Student: The target is UPF0102 protein G1C96_0045 from Bifidobacterium: MDTITSAAFTPVSPPALDLAAIALARRELTPRQLGRAGEDYAAEWLIRRGWRIIDRNWRSRYGELDLVALDANREIVFVEVKTRRSTDQGSPQAAVDGRKQSNLRRAAMEWLLADEHHVPHRGTRFDVVAILMTPSGPQVTHIPGAF

The starting minibinder is: MSEEDVKEVVDYAVGILIEPDDENVLGALSPYLQRAVKKRLKRERKANKGNPKIVKRIDRFLAILKELLAKAAAEAKKSGGKKNR

The two are predicted to dock like this:
Amino acid sequence: MDTITSAAFTPVSPPALDLAAIALARRELTPRQLGRAGEDYAAEWLIRRGWRIIDRNWRSRYGELDLVALDANREIVFVEVKTRRSTDQGSPQAAVDGRKQSNLRRAAMEWLLADEHHVPHRGTRFDVVAILMTPSGPQVTHIPGAF
Amino acid sequence: MSEEDVKEVVDYAVGILIEPDDENVLGALSPYLQRAVKKRLKRERKANKGNPKIVKRIDRFLAILKELLAKAAAEAKKSGGKKNR
């Protein structure tokens, strides 16, 4: 189950983050493709920081969990990824409205209760990763414990 | 990055640059990868000398890369050459 990001002593970074940045930078992405490319970039961004991605795009009747990860402190983190271009109208935002928060908490509970998801952990939390795609590359704002 | 990793990234980036002509990818690359793409584009330019549209497109990308790399070099000198942060 090991990934290529497993060792701090590796002298060469995996190309996955660079490939994800290139994919995210493309001009002709639909909003749906932009969201998926942003999720892929966020996953690689977290892996580079020593996180393990446990699950992606997990569907519940309450909603979809973008990323489920285990952080460096062995907490299970449910990560909501928000992606925007610097050329889009409106303010970049990391906020998740109350109805969405409630649905994500229910989806996370279902994820945790599933038998195949028995992962030793010290706790759970919800983070937001907001990505602003600019002409000079992705800018990431990571908000731990966002809700 | 291994030489294989660099080649993989450069192949992907250059493919998007030439078709569908998407220069936005240049800013997403590190300076190291920008230099690798620059070298590859010079080879592609020579290989495509008979296609004025491709040559013009490559020349635009090379001009953008020169500006990006010049800015990166200037910033490295001002900040004492630190790579991270």

Tutor: Every structure and binding outcome here is computed, and none comes from measurement.

Student: The binder's Glu23 forms a salt bridge with the target's Arg27. Is aspartate in its place harmful or helpful?

Tutor: Harmful, the predictions suggest. The bridge survives, and the binder's Asn24 gains a hydrogen bond to the backbone of target Ala25, so the contacts don't explain the drop.

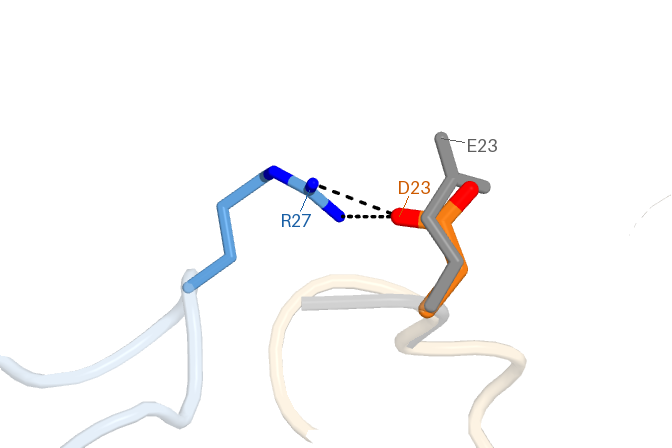
Aspartate in place of Glu23 near target Arg27, with the old side chain gray, the new one orange and target residues blue. Here and below, any dashes link polar atoms that lie close in one sampled model; only those that persist from model to model count as bonds in the text.

Student: Binder Asp22 rests against the target's Arg26 and Arg27, making a salt bridge and a backbone hydrogen bond with the latter. Can a candidate with glutamine there out-bind the baseline?

Tutor: It can, by prediction, and becomes the new baseline. Gln22 keeps only the hydrogen bond, and Glu23 loses its bridge too. However, binder Glu19 now pairs with target Arg26, and binder Asp21 meets Arg27. This rearrangement may suit the arginines better.

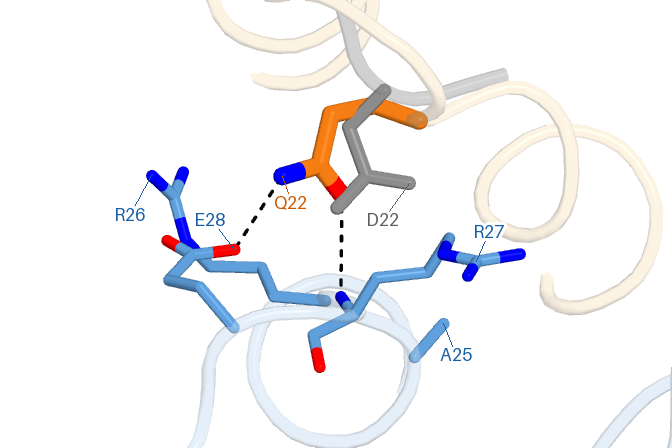
Glutamine in place of Asp22, with target Ala25, Arg26, Arg27 and Glu28.

Student: Asp5, in the binder's first helix, touches target Pro15. Any binding penalty from glutamate in its place?

Tutor: Yes, a predicted penalty. Glu5 reaches the target's Pro14 as well as Pro15, but binder Asp21 loses Arg27. Extra reach toward uncharged prolines seems to offer an acid little.

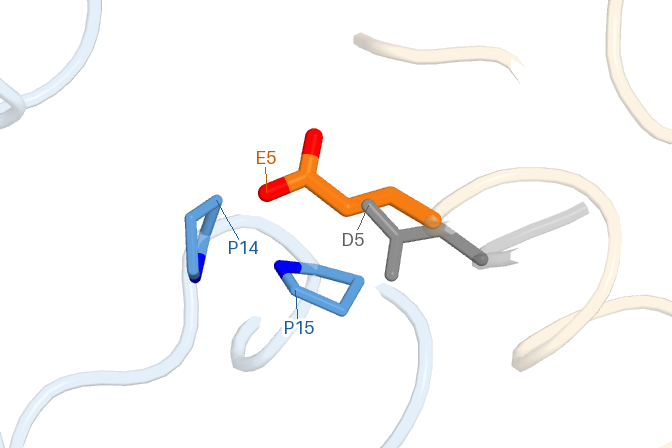
Glutamate in place of Asp5, beside target Pro14 and Pro15.

Student: Ala13, in the same helix, only grazes target Ile22. What is expected from tyrosine in its place?

Tutor: Binding is likely much impaired, and no reliable pose emerges. The ring probably needs more room than this spot offers.

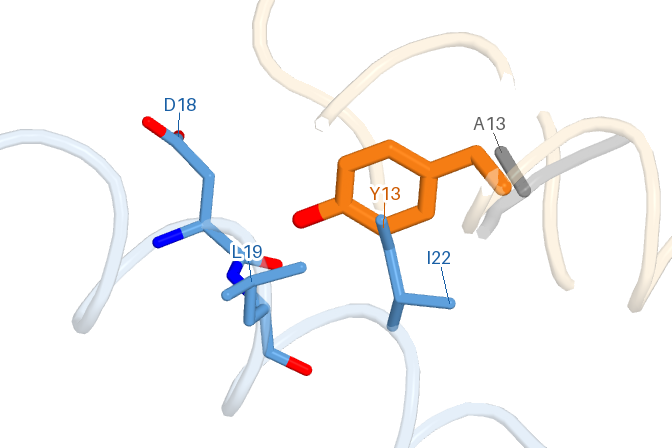
Tyrosine in place of Ala13, laid onto the baseline pose with target Asp18, Leu19 and Ile22.

Student: With serine in place of Asp5, the neighbor of target Pro15, does the binder attach better?

Tutor: No, it is predicted to attach less well, although Ser5 still touches Pro15. Both a longer acid and a small neutral residue trail aspartate, so length and charge may each matter.

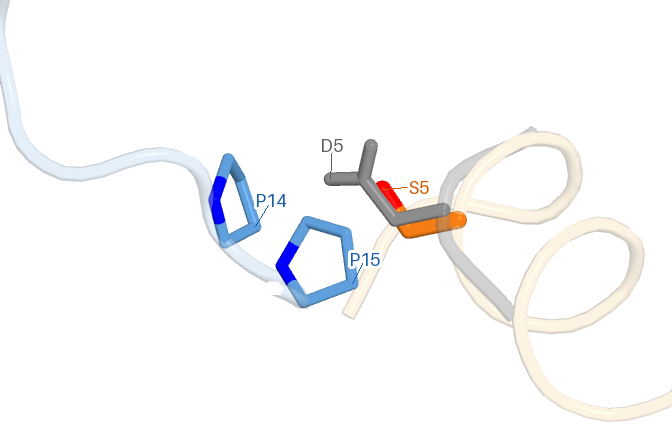
Serine in place of Asp5, beside target Pro14 and Pro15.

Student: Does methionine in place of Ala13, with its faint contact to target Ile22, raise, lower or preserve binding?

Tutor: It lowers predicted binding. Met13 settles against Ile22, but binder Val25 trades that residue for target Arg26. Binder Asp21 loses Arg27, while Asn24 picks up that arginine and the backbone of target Ala25. Even flexible bulk seems to displace existing packing.

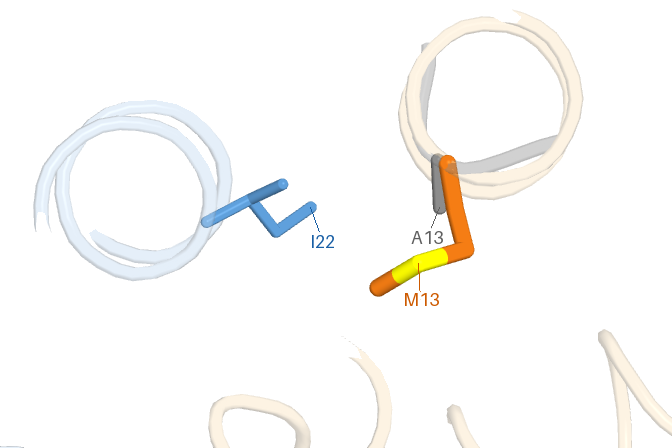
Methionine in place of Ala13 near target Ile22, with the old binder laid onto the new pose.

Student: Ala28, in a binder loop, lies against target Ala21. Does proline in its place hurt or help?

Tutor: It is predicted to help, and joins Gln22 in the baseline. Pro28 contacts the target's Met133 and Gly137 instead. Binder Gln22 and Val25 gain target Arg26, and Asn24 gains Arg27. The nonpolar ring plausibly suits the methionine while stiffening the loop.

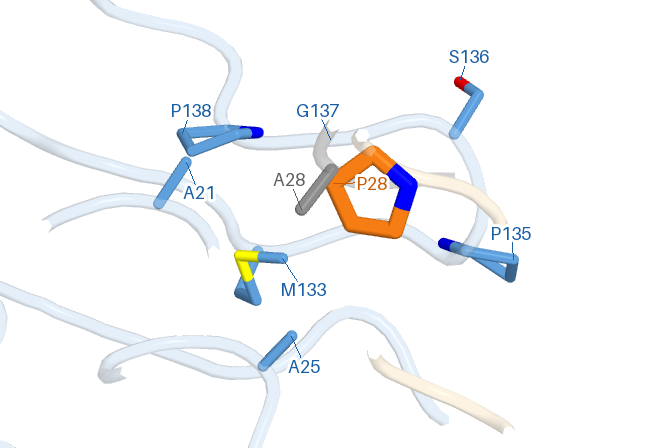
Proline in place of Ala28, with target Ala21, Ala25, Met133 and Pro135 through Pro138.

Student: Binder Glu23 now has no lasting contact with the target. Can aspartate in its place beat this baseline?

Tutor: No, it falls far short in the predictions. Asp23 makes no stable contact either, and the binder shifts: Met1 leaves target Pro15, and Gln22 loses both arginines. Aspartate favors helices less than glutamate does, so it may unsettle the second helix, which could explain both of its losses.

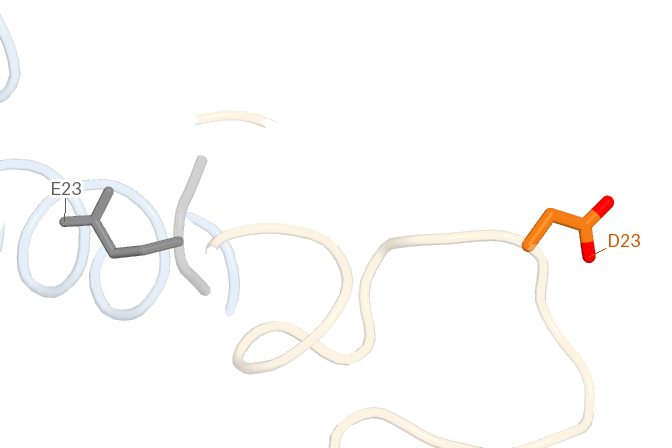
Aspartate in place of Glu23, with the old binder laid onto the new pose.

Student: Gln22 touches target Arg26 and hydrogen-bonds to the backbone of Arg27. Is there a cost to tryptophan in its place?

Tutor: A heavy predicted cost, with no dependable pose. Aspartate and glutamine both make that hydrogen bond, and a bulky ring may not fit where they do.

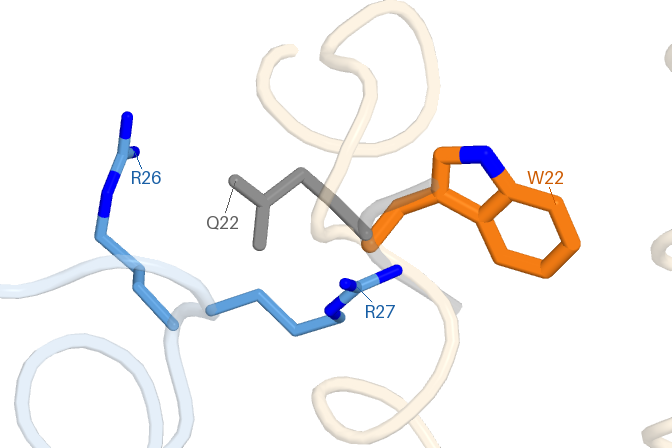
Tryptophan in place of Gln22, laid onto the baseline pose with target Arg26 and Arg27.

Student: Binder Glu8 leans on target Leu19. What is the forecast for lysine in its place?

Tutor: Likely comparable binding, so Glu8 stays. Lys8 touches the same leucine, suggesting that the side chain's carbon stretch matters more than its charge.

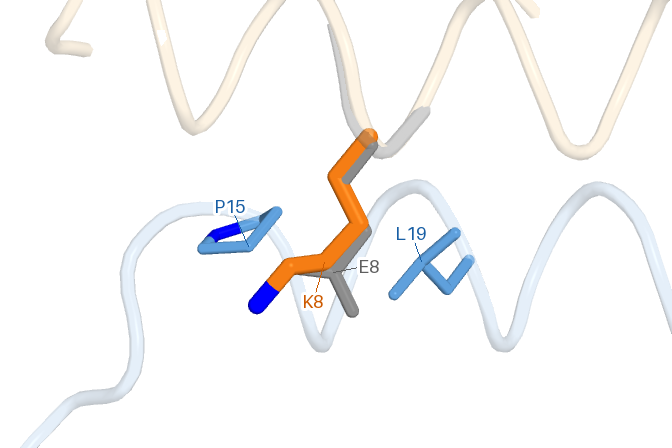
Lysine in place of Glu8, with target Pro15 and Leu19.

Student: Pro20, in a binder loop, has no consistent partner on the target. Does glutamate in its place make the binder hold better?

Tutor: No, about as before in the predictions, and the swap is not kept. Glu20 bridges to target Arg26, and binder Glu23 regains Arg27. But binder Glu19 gives up its own bridge to Arg26, and Val25 loses target Ala25 and Arg26. The gains and losses seem to cancel.

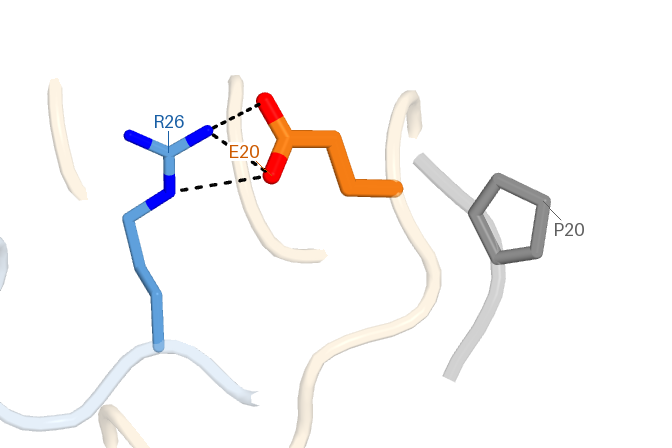
Glutamate in place of Pro20, near target Arg26.

Student: Which way does binding move with tryptophan in place of Ala13, which just brushes target Ile22?

Tutor: Sharply down, by prediction, leaving no trustworthy pose. Methionine costs something here and both aromatics cost more, which points to a tight space.

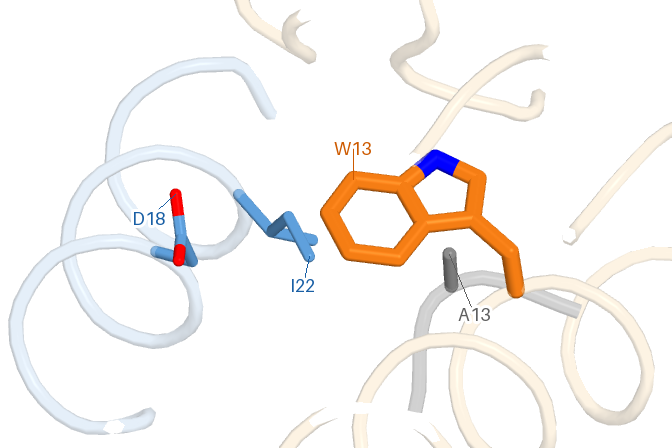
Tryptophan in place of Ala13, laid onto the baseline pose with target Asp18 and Ile22.

Student: Gly80, near the binder's C-terminus, makes no regular target contact. Is lysine in its place harmful or helpful?

Tutor: Neither, going by the predictions, so glycine stays. Lys80 finds no steady partner either, which probably explains the tie. Elsewhere, binder Asn24 adds a hydrogen bond to target Arg27, without evident benefit.

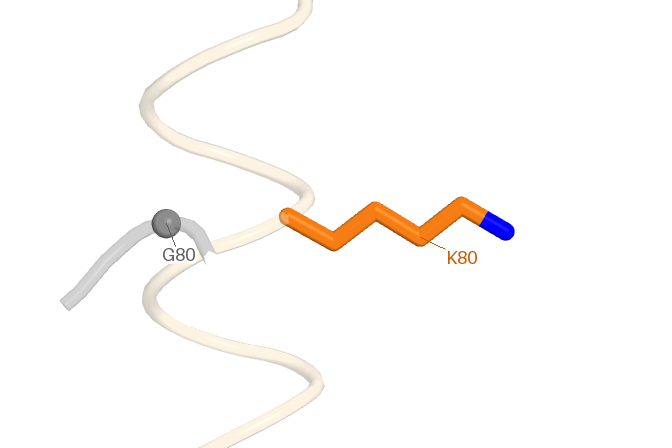
Lysine in place of Gly80, with no target residue close enough to show.

Student: Tyr12, in the binder's first helix, lies across the target's Leu19, Ile22 and Ala23. Can tryptophan in its place outdo the baseline?

Tutor: No, its predicted binding is far weaker, and its placement is uncertain. This nonpolar patch accommodates tyrosine, but the wider double ring may be the wrong shape.

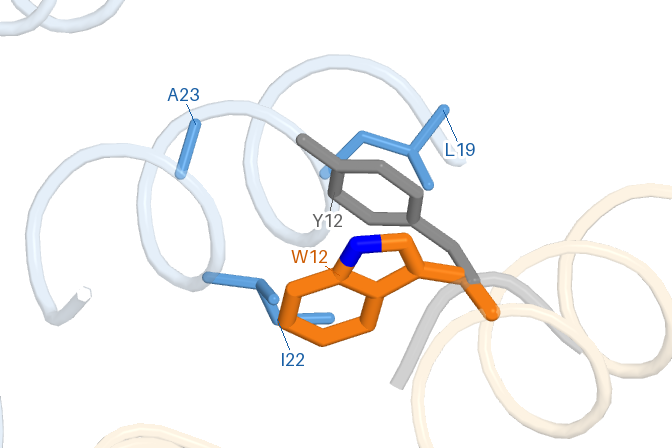
Tryptophan in place of Tyr12, laid onto the baseline pose with target Leu19, Ile22 and Ala23.

Student: Gly27, in the binder's second helix, skims the target's Pro135 and Ser136. Any penalty from proline in its place?

Tutor: Yes, a large one is predicted, and no convincing pose remains. Proline restricts the backbone and lacks an amide hydrogen, so it may distort this helix or crowd the target's loop.

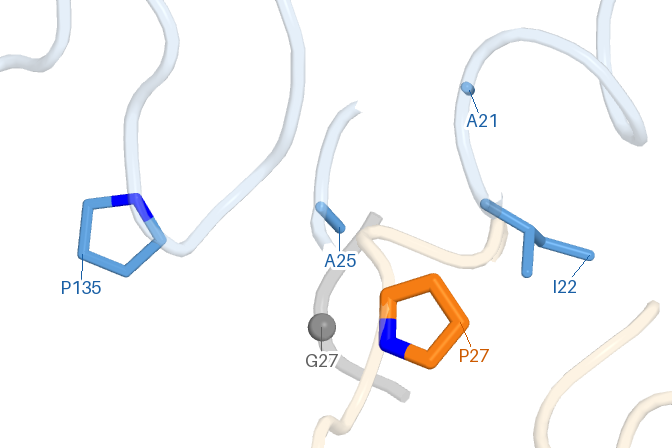
Proline in place of Gly27, laid onto the baseline pose with target Ala21, Ile22, Ala25 and Pro135.

Student: Asn24, in that same helix, sits against target Arg27. What is the expected outcome of alanine in its place?

Tutor: Likely much weaker binding. Ala24 has no steady hold on the target, the binder shifts, and its Gln22 loses target Arg26. The asparagine's polar side chain probably helps position this stretch beside the arginines.

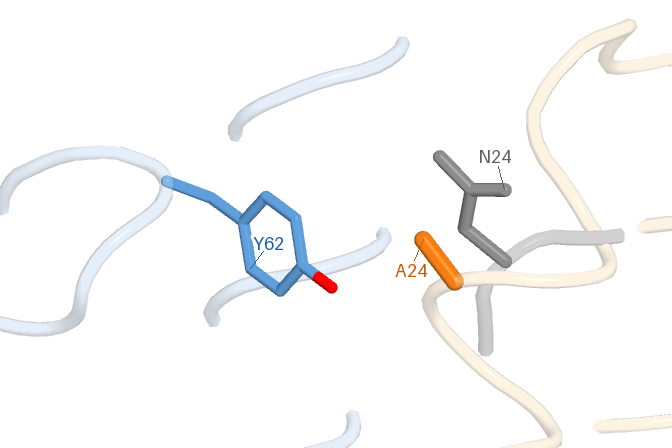
Alanine in place of Asn24, with target Tyr62 and the old binder laid onto the new pose.

Student: Which design comes out best overall?

Tutor: The one carrying glutamine in place of Asp22 and proline in place of Ala28. It has a confidently modelled interface and far better predicted binding than the start.

Its sequence is: MSEEDVKEVVDYAVGILIEPDQENVLGPLSPYLQRAVKKRLKRERKANKGNPKIVKRIDRFLAILKELLAKAAAEAKKSGGKKNR

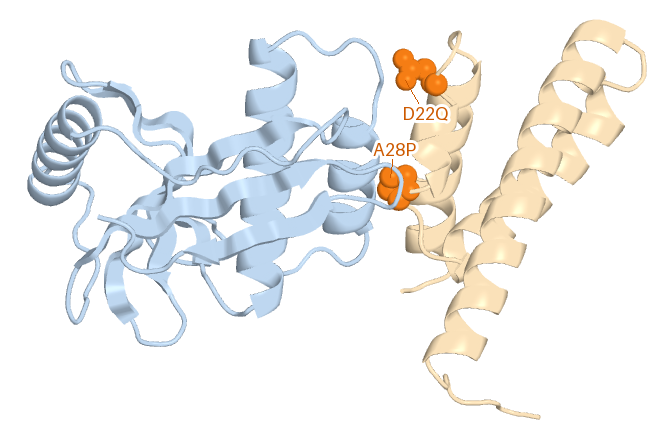
The final complex, with the target pale blue, the binder pale orange and the changed side chains as orange spheres.

Student: What does this target want from a binder?

Tutor: The predictions favor close, largely nonpolar packing along the target's Pro15, Asp18, Leu19, Ile22 and Ala23. The binder supplies it through Met1, Val9, Tyr12, Val25, Leu29 and Leu33, though of these only Tyr12 is varied here. Aspartate is preferred at binder position 5, while position 8 accepts a long side chain of either charge.

Around the target's Arg26 and Arg27, they favor a mostly polar set of binder residues: Glu19 for a salt bridge, Gln22 for a backbone hydrogen bond, and Asp21 and Asn24 alongside, with Ile16 against Arg26. Binder Pro28 suits the patch at target Met133 and Gly137.

In the binder, they argue against bulk at position 13, tryptophan at 12 or 22, aspartate at 23, alanine at 24 and proline at 27. More salt bridges alone bring no assured gain in predicted binding.